Biochemist: The target is a bacterial transferase hexapeptide repeat containing protein.

Target sequence: MLLCIASIDHWLDNVTVKFRQAYFPIKYRLGSCGTNTVFGKGISIEGIGNNIYLGNNVRIGDNVKIICTNESSKIYIGDNSIIYFGSCIDTGPGGSINLGANNTINPYCVIYGHGGLTTGRYVRIASHTVIIPANHIYKDPHKLIAKQGLSKKGIKIEDNVWIGTGSRILDGVNIGHGSVIGAGAVVTKPVPPMAVVTGVPAKIIKMRSE

Starting minibinder: MSTPENDEEFAEFLRDFVETDPNPDEPPVDWLRRALSAMYPGDEELADLLDDLAEWSIEDQRRFRDAMLA

Here is the predicted structure of the unmutated complex.
Amino acid sequence: MLLCIASIDHWLDNVTVKFRQAYFPIKYRLGSCGTNTVFGKGISIEGIGNNIYLGNNVRIGDNVKIICTNESSKIYIGDNSIIYFGSCIDTGPGGSINLGANNTINPYCVIYGHGGLTTGRYVRIASHTVIIPANHIYKDPHKLIAKQGLSKKGIKIEDNVWIGTGSRILDGVNIGHGSVIGAGAVVTKPVPPMAVVTGVPAKIIKMRSE
Amino acid sequence: MSTPENDEEFAEFLRDFVETDPNPDEPPVDWLRRALSAMYPGDEELADLLDDLAEWSIEDQRRFRDAMLA
């Protein structure tokens, strides 16, 4: 019977969403999962589920990977935030990722948490962005880089920031509220509020208040 | 005829379309397989999730069922 094929397909997709909505918080023993929070297909959650806290109306897109590495690691995703398909949220050992409310992480981002990542509200992170709050230390030319450890200063992104596609946000950076990071930028230094930065390394090209 | 527009409507619609006869003594996953088998012939991810759910304790299966039907 083909009378309602389009309606049946839409209806079945909604039932599978409800199934995952009920399934994943129990399977992974999540620390919290708010109302109306939904999970896409093919997601992977690894590590310490009890240290993962999802707010209300959070959307975890298809093929998203979430890694809360050990007991010292924590993940918070605030209300109404969306993690689009293919993105990876990975605390690293002892790291933390605290995403505020109303954030959008577009497809295929890699968000690390080694030295700590915090974001404010209404942050827009465009596709293929990498945020990495860690650096390998390489100061000793007589030792392998792999054996010199990491610096983990952390990264803070304030409210209402737009990070353009393909950006790299490096360890120790604070991005001030209302700032715009141009596509493909490599941010190595603090960005003051309301600044527009572009390039490799990123430089201020204007202020939004101007 | 109308397409469900929210989770509660989908749960009610599913119960209306799938001949289900809940048996309080059966594991919840058995009810879900019976209720959903005709509707999901090609959804391999849902089938895999149901297989995994079947290995949960009966208490966890009940928690899942109650959450899904709420």

Structural biologist: All structures and binding outcomes here are computed predictions, not measurements.

Biochemist: What does M68R do in the binder's helix 4?

Structural biologist: It is predicted to be damaging. Methionine lies against the target's K18, F19 and A22 and hydrogen-bonds to the K18 backbone. Arginine keeps such a bond but loses F19. Giving up that hydrophobic contact while bringing a positive charge near a lysine may be the cost. M68 stays.

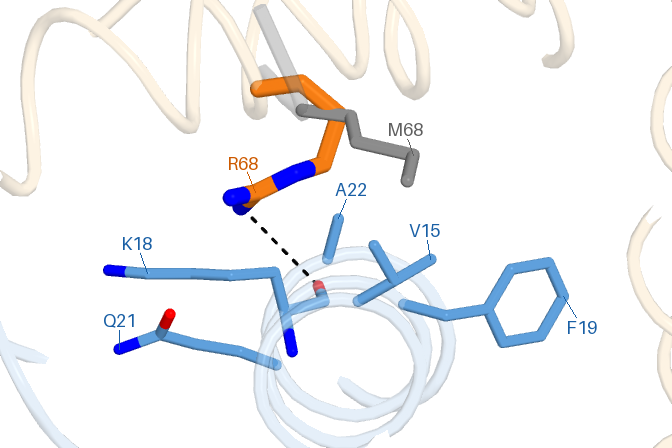
M68R near target V15, K18, F19, Q21 and A22, with the old side chain gray, the new one orange and target residues blue. Dashes in these pictures mark polar contacts in a single prediction; a bond that most other predictions lack is treated as absent in the text.

Biochemist: And L49Q, in helix 3?

Structural biologist: That design is more likely to bind, by the model. Glutamine rests on the target's F19 and Y23 just as leucine does, while binder D52 shifts its packing from Y23 to the target's K27. The amide may suit a partly exposed position, but the contacts don't settle why. L49Q enters the parent sequence.

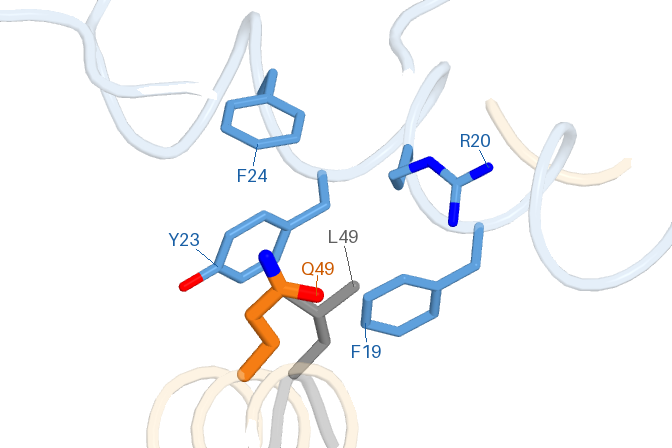
L49Q beside target F19, R20, Y23 and F24.

Biochemist: What about D60N, in helix 4?

Structural biologist: It is predicted to be severely damaging. Aspartate touches the target's I26 and forms a salt bridge with its R29; with asparagine, the binder has no reliable placement. The side chains are similar in size, so the negative charge probably matters. D60 stays.

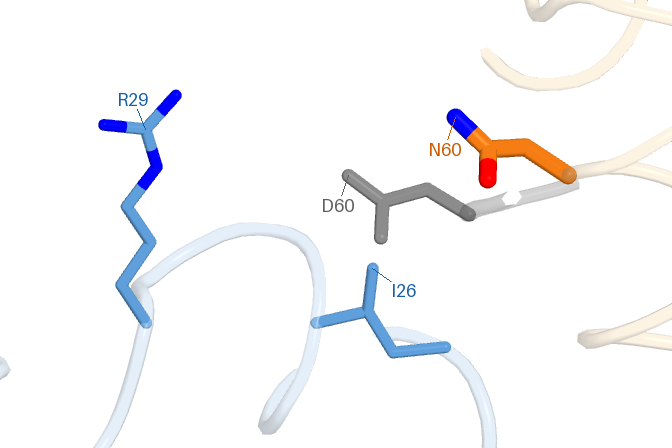
D60N with target I26 and R29.

Biochemist: How does D7E fare, in helix 1?

Structural biologist: It is predicted to be tolerated, with little change. Aspartate has no lasting contact, whereas the longer glutamate reaches the target's W11 and hydrogen-bonds to its N14. Those additions bring no clear gain, so the parent sequence is unchanged.

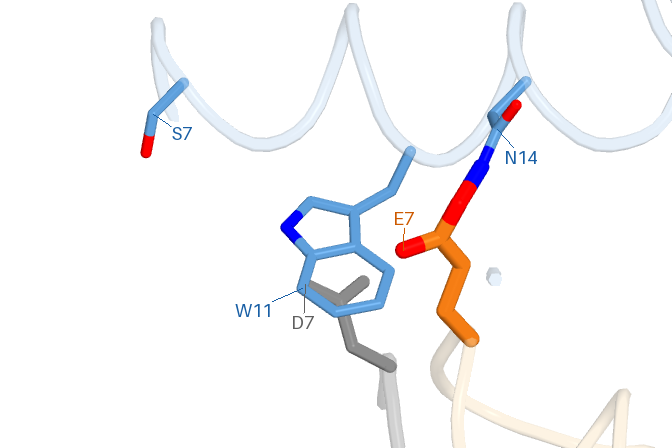
D7E near target S7, W11 and N14.

Biochemist: What happens with L53H, in helix 3?

Structural biologist: The design is far less likely to bind, by the model. Leucine only grazes the target's F19, yet histidine leaves the binding mode uncertain. A polar ring may fit poorly beside this hydrophobic patch, or disturb the binder's own core. Leucine is kept.

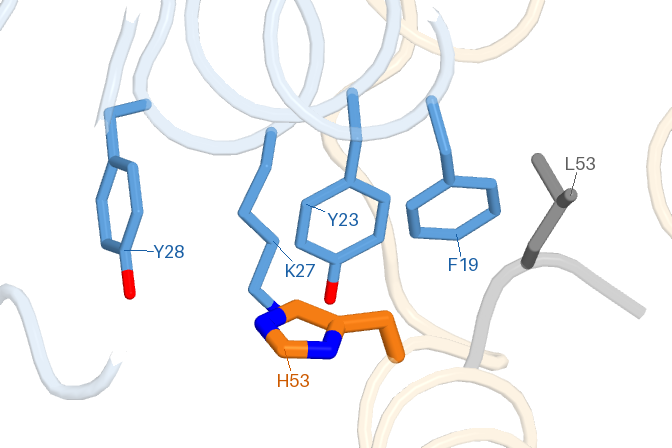
L53H, overlaid on the earlier design's pose, with target F19, Y23, K27 and Y28.

Biochemist: And F64D, in helix 4?

Structural biologist: Heavy damage is predicted. Phenylalanine nestles among the target's F19, A22 and Y23, and with aspartate no dependable complex emerges. The mutation presumably removes a large hydrophobic surface and puts a charge where water is excluded. F64 stays.

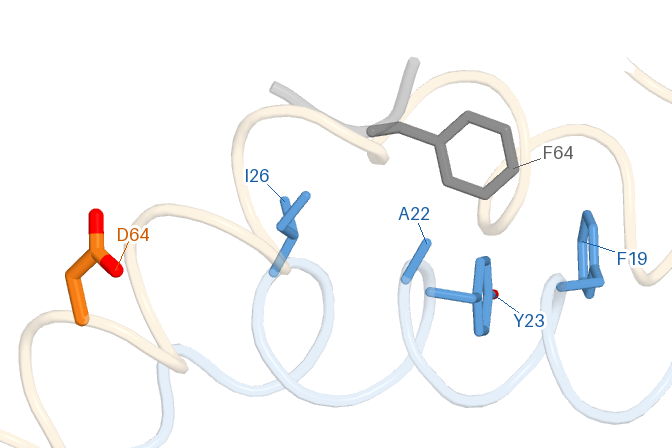
F64D, overlaid on the earlier design's pose, with target F19, A22, Y23 and I26.

Biochemist: What about N6H+L46S+Q49E, in the opening loop and helix 3?

Structural biologist: By the model, this design is much less likely to bind. H6 gains contact with the target's H10 and N14, and E49 still meets its F19 and Y23, but the small, polar S46 loses leucine's hold on F19. The binder shifts: its L53 reaches Y23, while its Y40, E45 and D52 lose contacts with target T16, G42 and K27, respectively. Lost hydrophobic packing is a plausible cause, though the mutations can't be separated. None is kept.

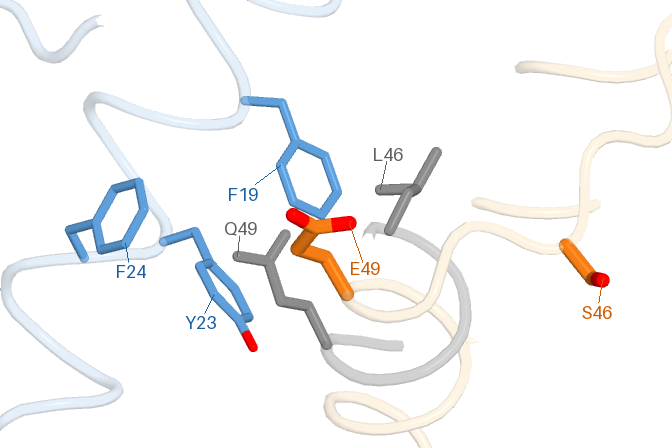
Q49E and L46S near target F19, Y23 and F24.

Biochemist: And V18A+A38Q+Q49L, in helices 1, 2 and 3?

Structural biologist: The combination is predicted to be damaging. Binder positions 18 and 38 have no stable target contact before or after, and L49 covers the target's F19 and Y23 as glutamine does. The pose moves, giving binder E45 a salt bridge with target R20 in place of its hydrogen bond to the G42 backbone, and binder Y40 trades target T16 for W11. The result agrees with the earlier preference for Q49, but the other mutations may contribute. The parent sequence stands.

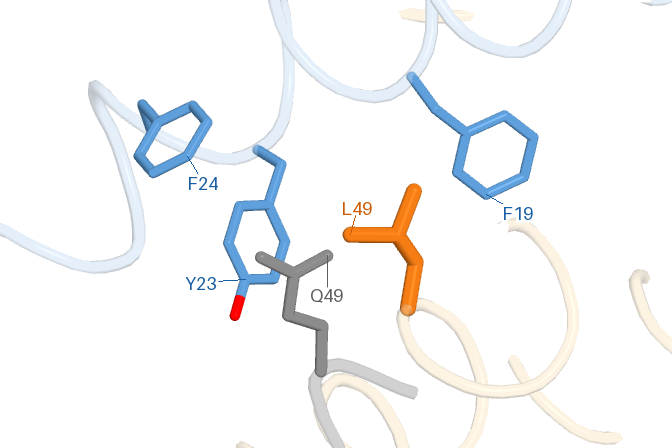
Q49L beside target F19, Y23 and F24.

Biochemist: What does A11S do, in helix 1?

Structural biologist: The design is about as likely to bind as the parent sequence, by the model. Alanine just brushes the target's W11, and serine makes no persistent contact, so there seems little to lose. It isn't carried forward.

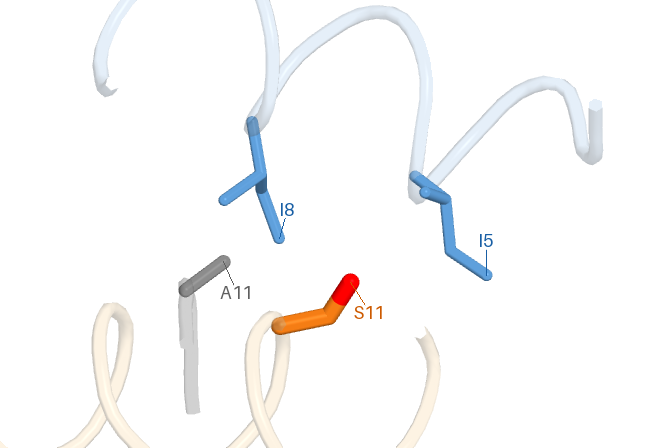
A11S, with the old binder overlaid on the new pose, near target I5 and I8.

Biochemist: How about P28F, in helix 2?

Structural biologist: It is predicted to be advantageous. Neither side chain consistently touches the target, so the contacts offer no explanation. Replacing proline might alter the helix or the binder's internal packing. P28F joins L49Q in the parent sequence.

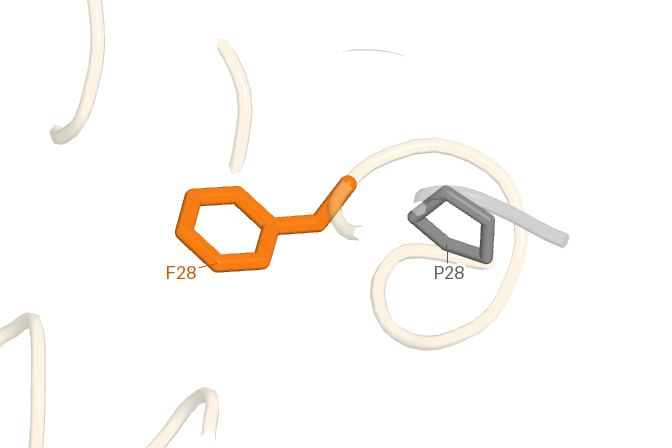
P28F, with no target residue close enough to be drawn.

Biochemist: And D52F, in helix 3?

Structural biologist: That makes the design far less likely to bind, by the model. Aspartate hydrogen-bonds to the target's Y23 and forms a salt bridge with its K27. Phenylalanine can do neither, which probably explains why the binder finds no convincing position. D52 stays.

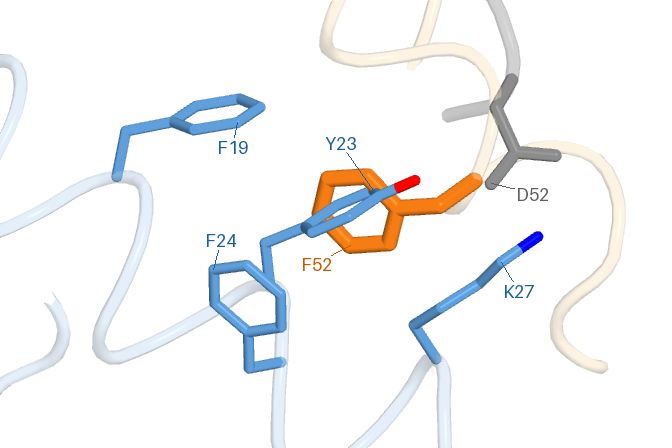
D52F, overlaid on the earlier design's pose, with target F19, Y23, F24 and K27.

Biochemist: What comes of L36Y+L50F+A67L, in helices 2, 3 and 4?

Structural biologist: Together they are predicted to be damaging. Where L36 skims the target's V15 and F19, tyrosine presses on both and hydrogen-bonds to the V15 backbone. F50 keeps leucine's contact with target F19, and L67 adds target I26 to alanine's contact with A22. These gains don't explain the outcome; the larger side chains may crowd the interface or the binder's core. All are left out.

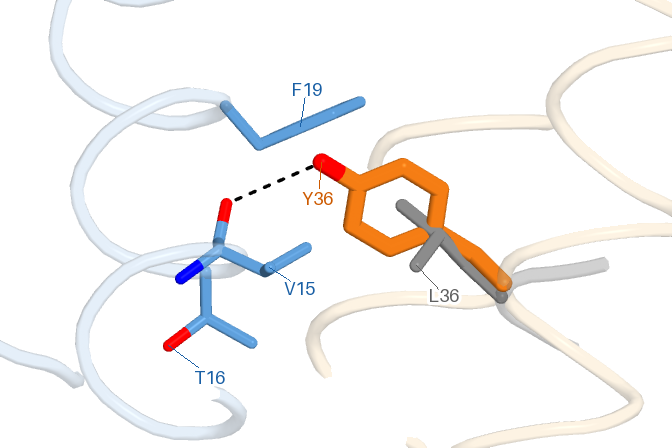
L36Y with target V15, T16 and F19.

Biochemist: And Y40M+D43E+E45K, in helix 3 and the loop before it?

Structural biologist: The prediction is that they are strongly damaging. Y40 sits against the target's L12 and T16; methionine keeps both and adds V15, but loses the hydrogen bond to the L12 backbone. E43 gives up aspartate's faint touch on target K41. K45 loses glutamate's contact with K41 and its hydrogen bond to the target's G42 backbone. Lost hydrogen bonds and a positive charge near K41 could both matter, but no single mutation can be blamed. The parent sequence stands.

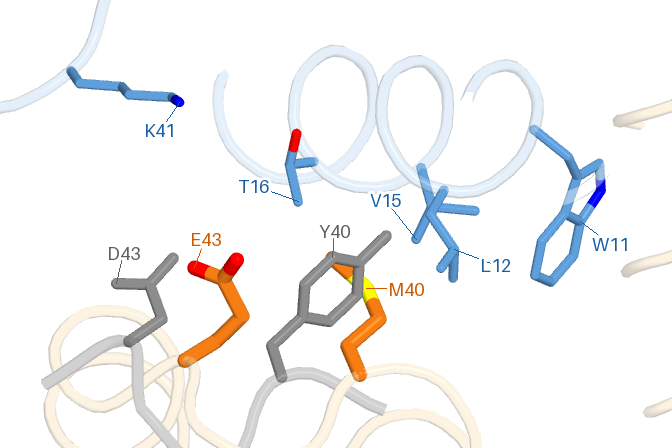
Y40M and D43E near target W11, L12, V15, T16 and K41.

Biochemist: What does D7E do now that the parent sequence has F28?

Structural biologist: Again it is predicted to be tolerated, with no clear gain. Aspartate hardly reaches the target's L12. Glutamate lies against it but also approaches the target's negative D9, and the effects may cancel. It isn't adopted.

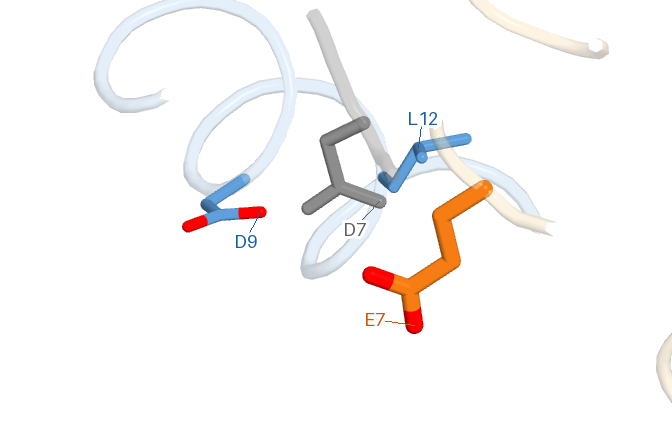
D7E, with the old binder overlaid on the new pose, near target D9 and L12.

Biochemist: And E5R, in the opening loop?

Structural biologist: By the model, binding is about equally likely. Neither residue settles against the target, which may be why reversing the charge matters so little. E5 stays.

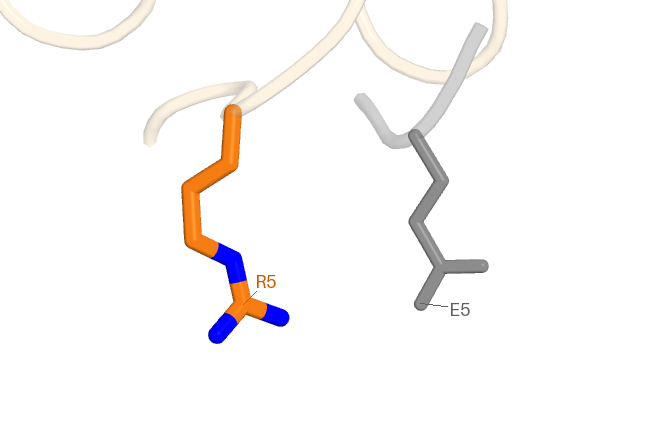
E5R, with the old binder overlaid on the new pose and no target residue close enough to be drawn.

Biochemist: What about D7E+P27N+D66E, in helices 1, 2 and 4?

Structural biologist: This design is more likely to bind, by the model. In place of aspartate's glancing contact with target L12, E7 lies along L12, N14 and V15 and hydrogen-bonds to the V15 backbone. Binder positions 27 and 66 have no steady contact either way. D7E alone makes little difference, so the gain seems to need one or both of the others, perhaps through the binder's shape. All three are carried forward.

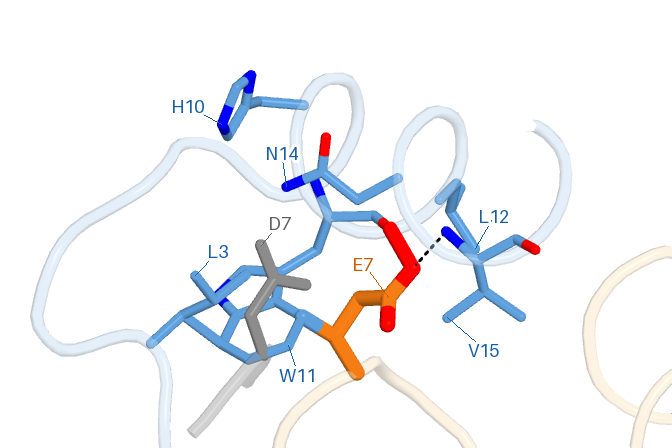
D7E with target L3, H10, W11, L12, N14 and V15.

Biochemist: Which design is best overall?

Structural biologist: That one, carrying D7E+P27N+P28F+L49Q+D66E. By the model, it is far more likely to bind than the starting design, and its interface is confidently predicted.

Final sequence: MSTPENEEEFAEFLRDFVETDPNPDENFVDWLRRALSAMYPGDEELADQLDDLAEWSIEDQRRFREAMLA

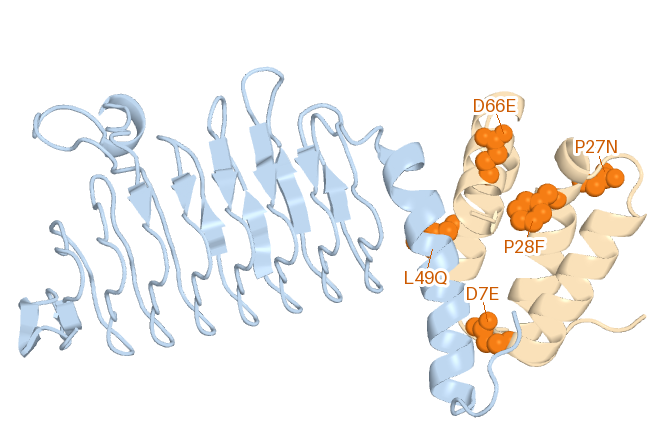
The final complex, target pale blue and binder pale orange, with side chains that differ from the start as orange spheres.

Biochemist: What does this target want from a binder?

Structural biologist: The predictions favor hydrophobic cover for the target's helical face around F19, A22 and Y23. Binder F64 meets all three, while L32, L36, L46, L50, L53 and M68 gather around F19, and W56 spans target Y23, I26 and K27. Beside that patch they favor acidic side chains: binder D52 for target Y23 and K27, and binder D60 for target R29. Glutamine is preferred to leucine at binder position 49. Binder E7, Y40 and E45 extend the interface, though their individual worth is less certain, and positions without target contact, such as 28, can matter too.

The predictions argue against removing the charge at 52 or 60, introducing histidine at 53 or charges at 64 and 68, and enlarging 36, 50 and 67 together. Extra contacts alone do not ensure better predicted binding.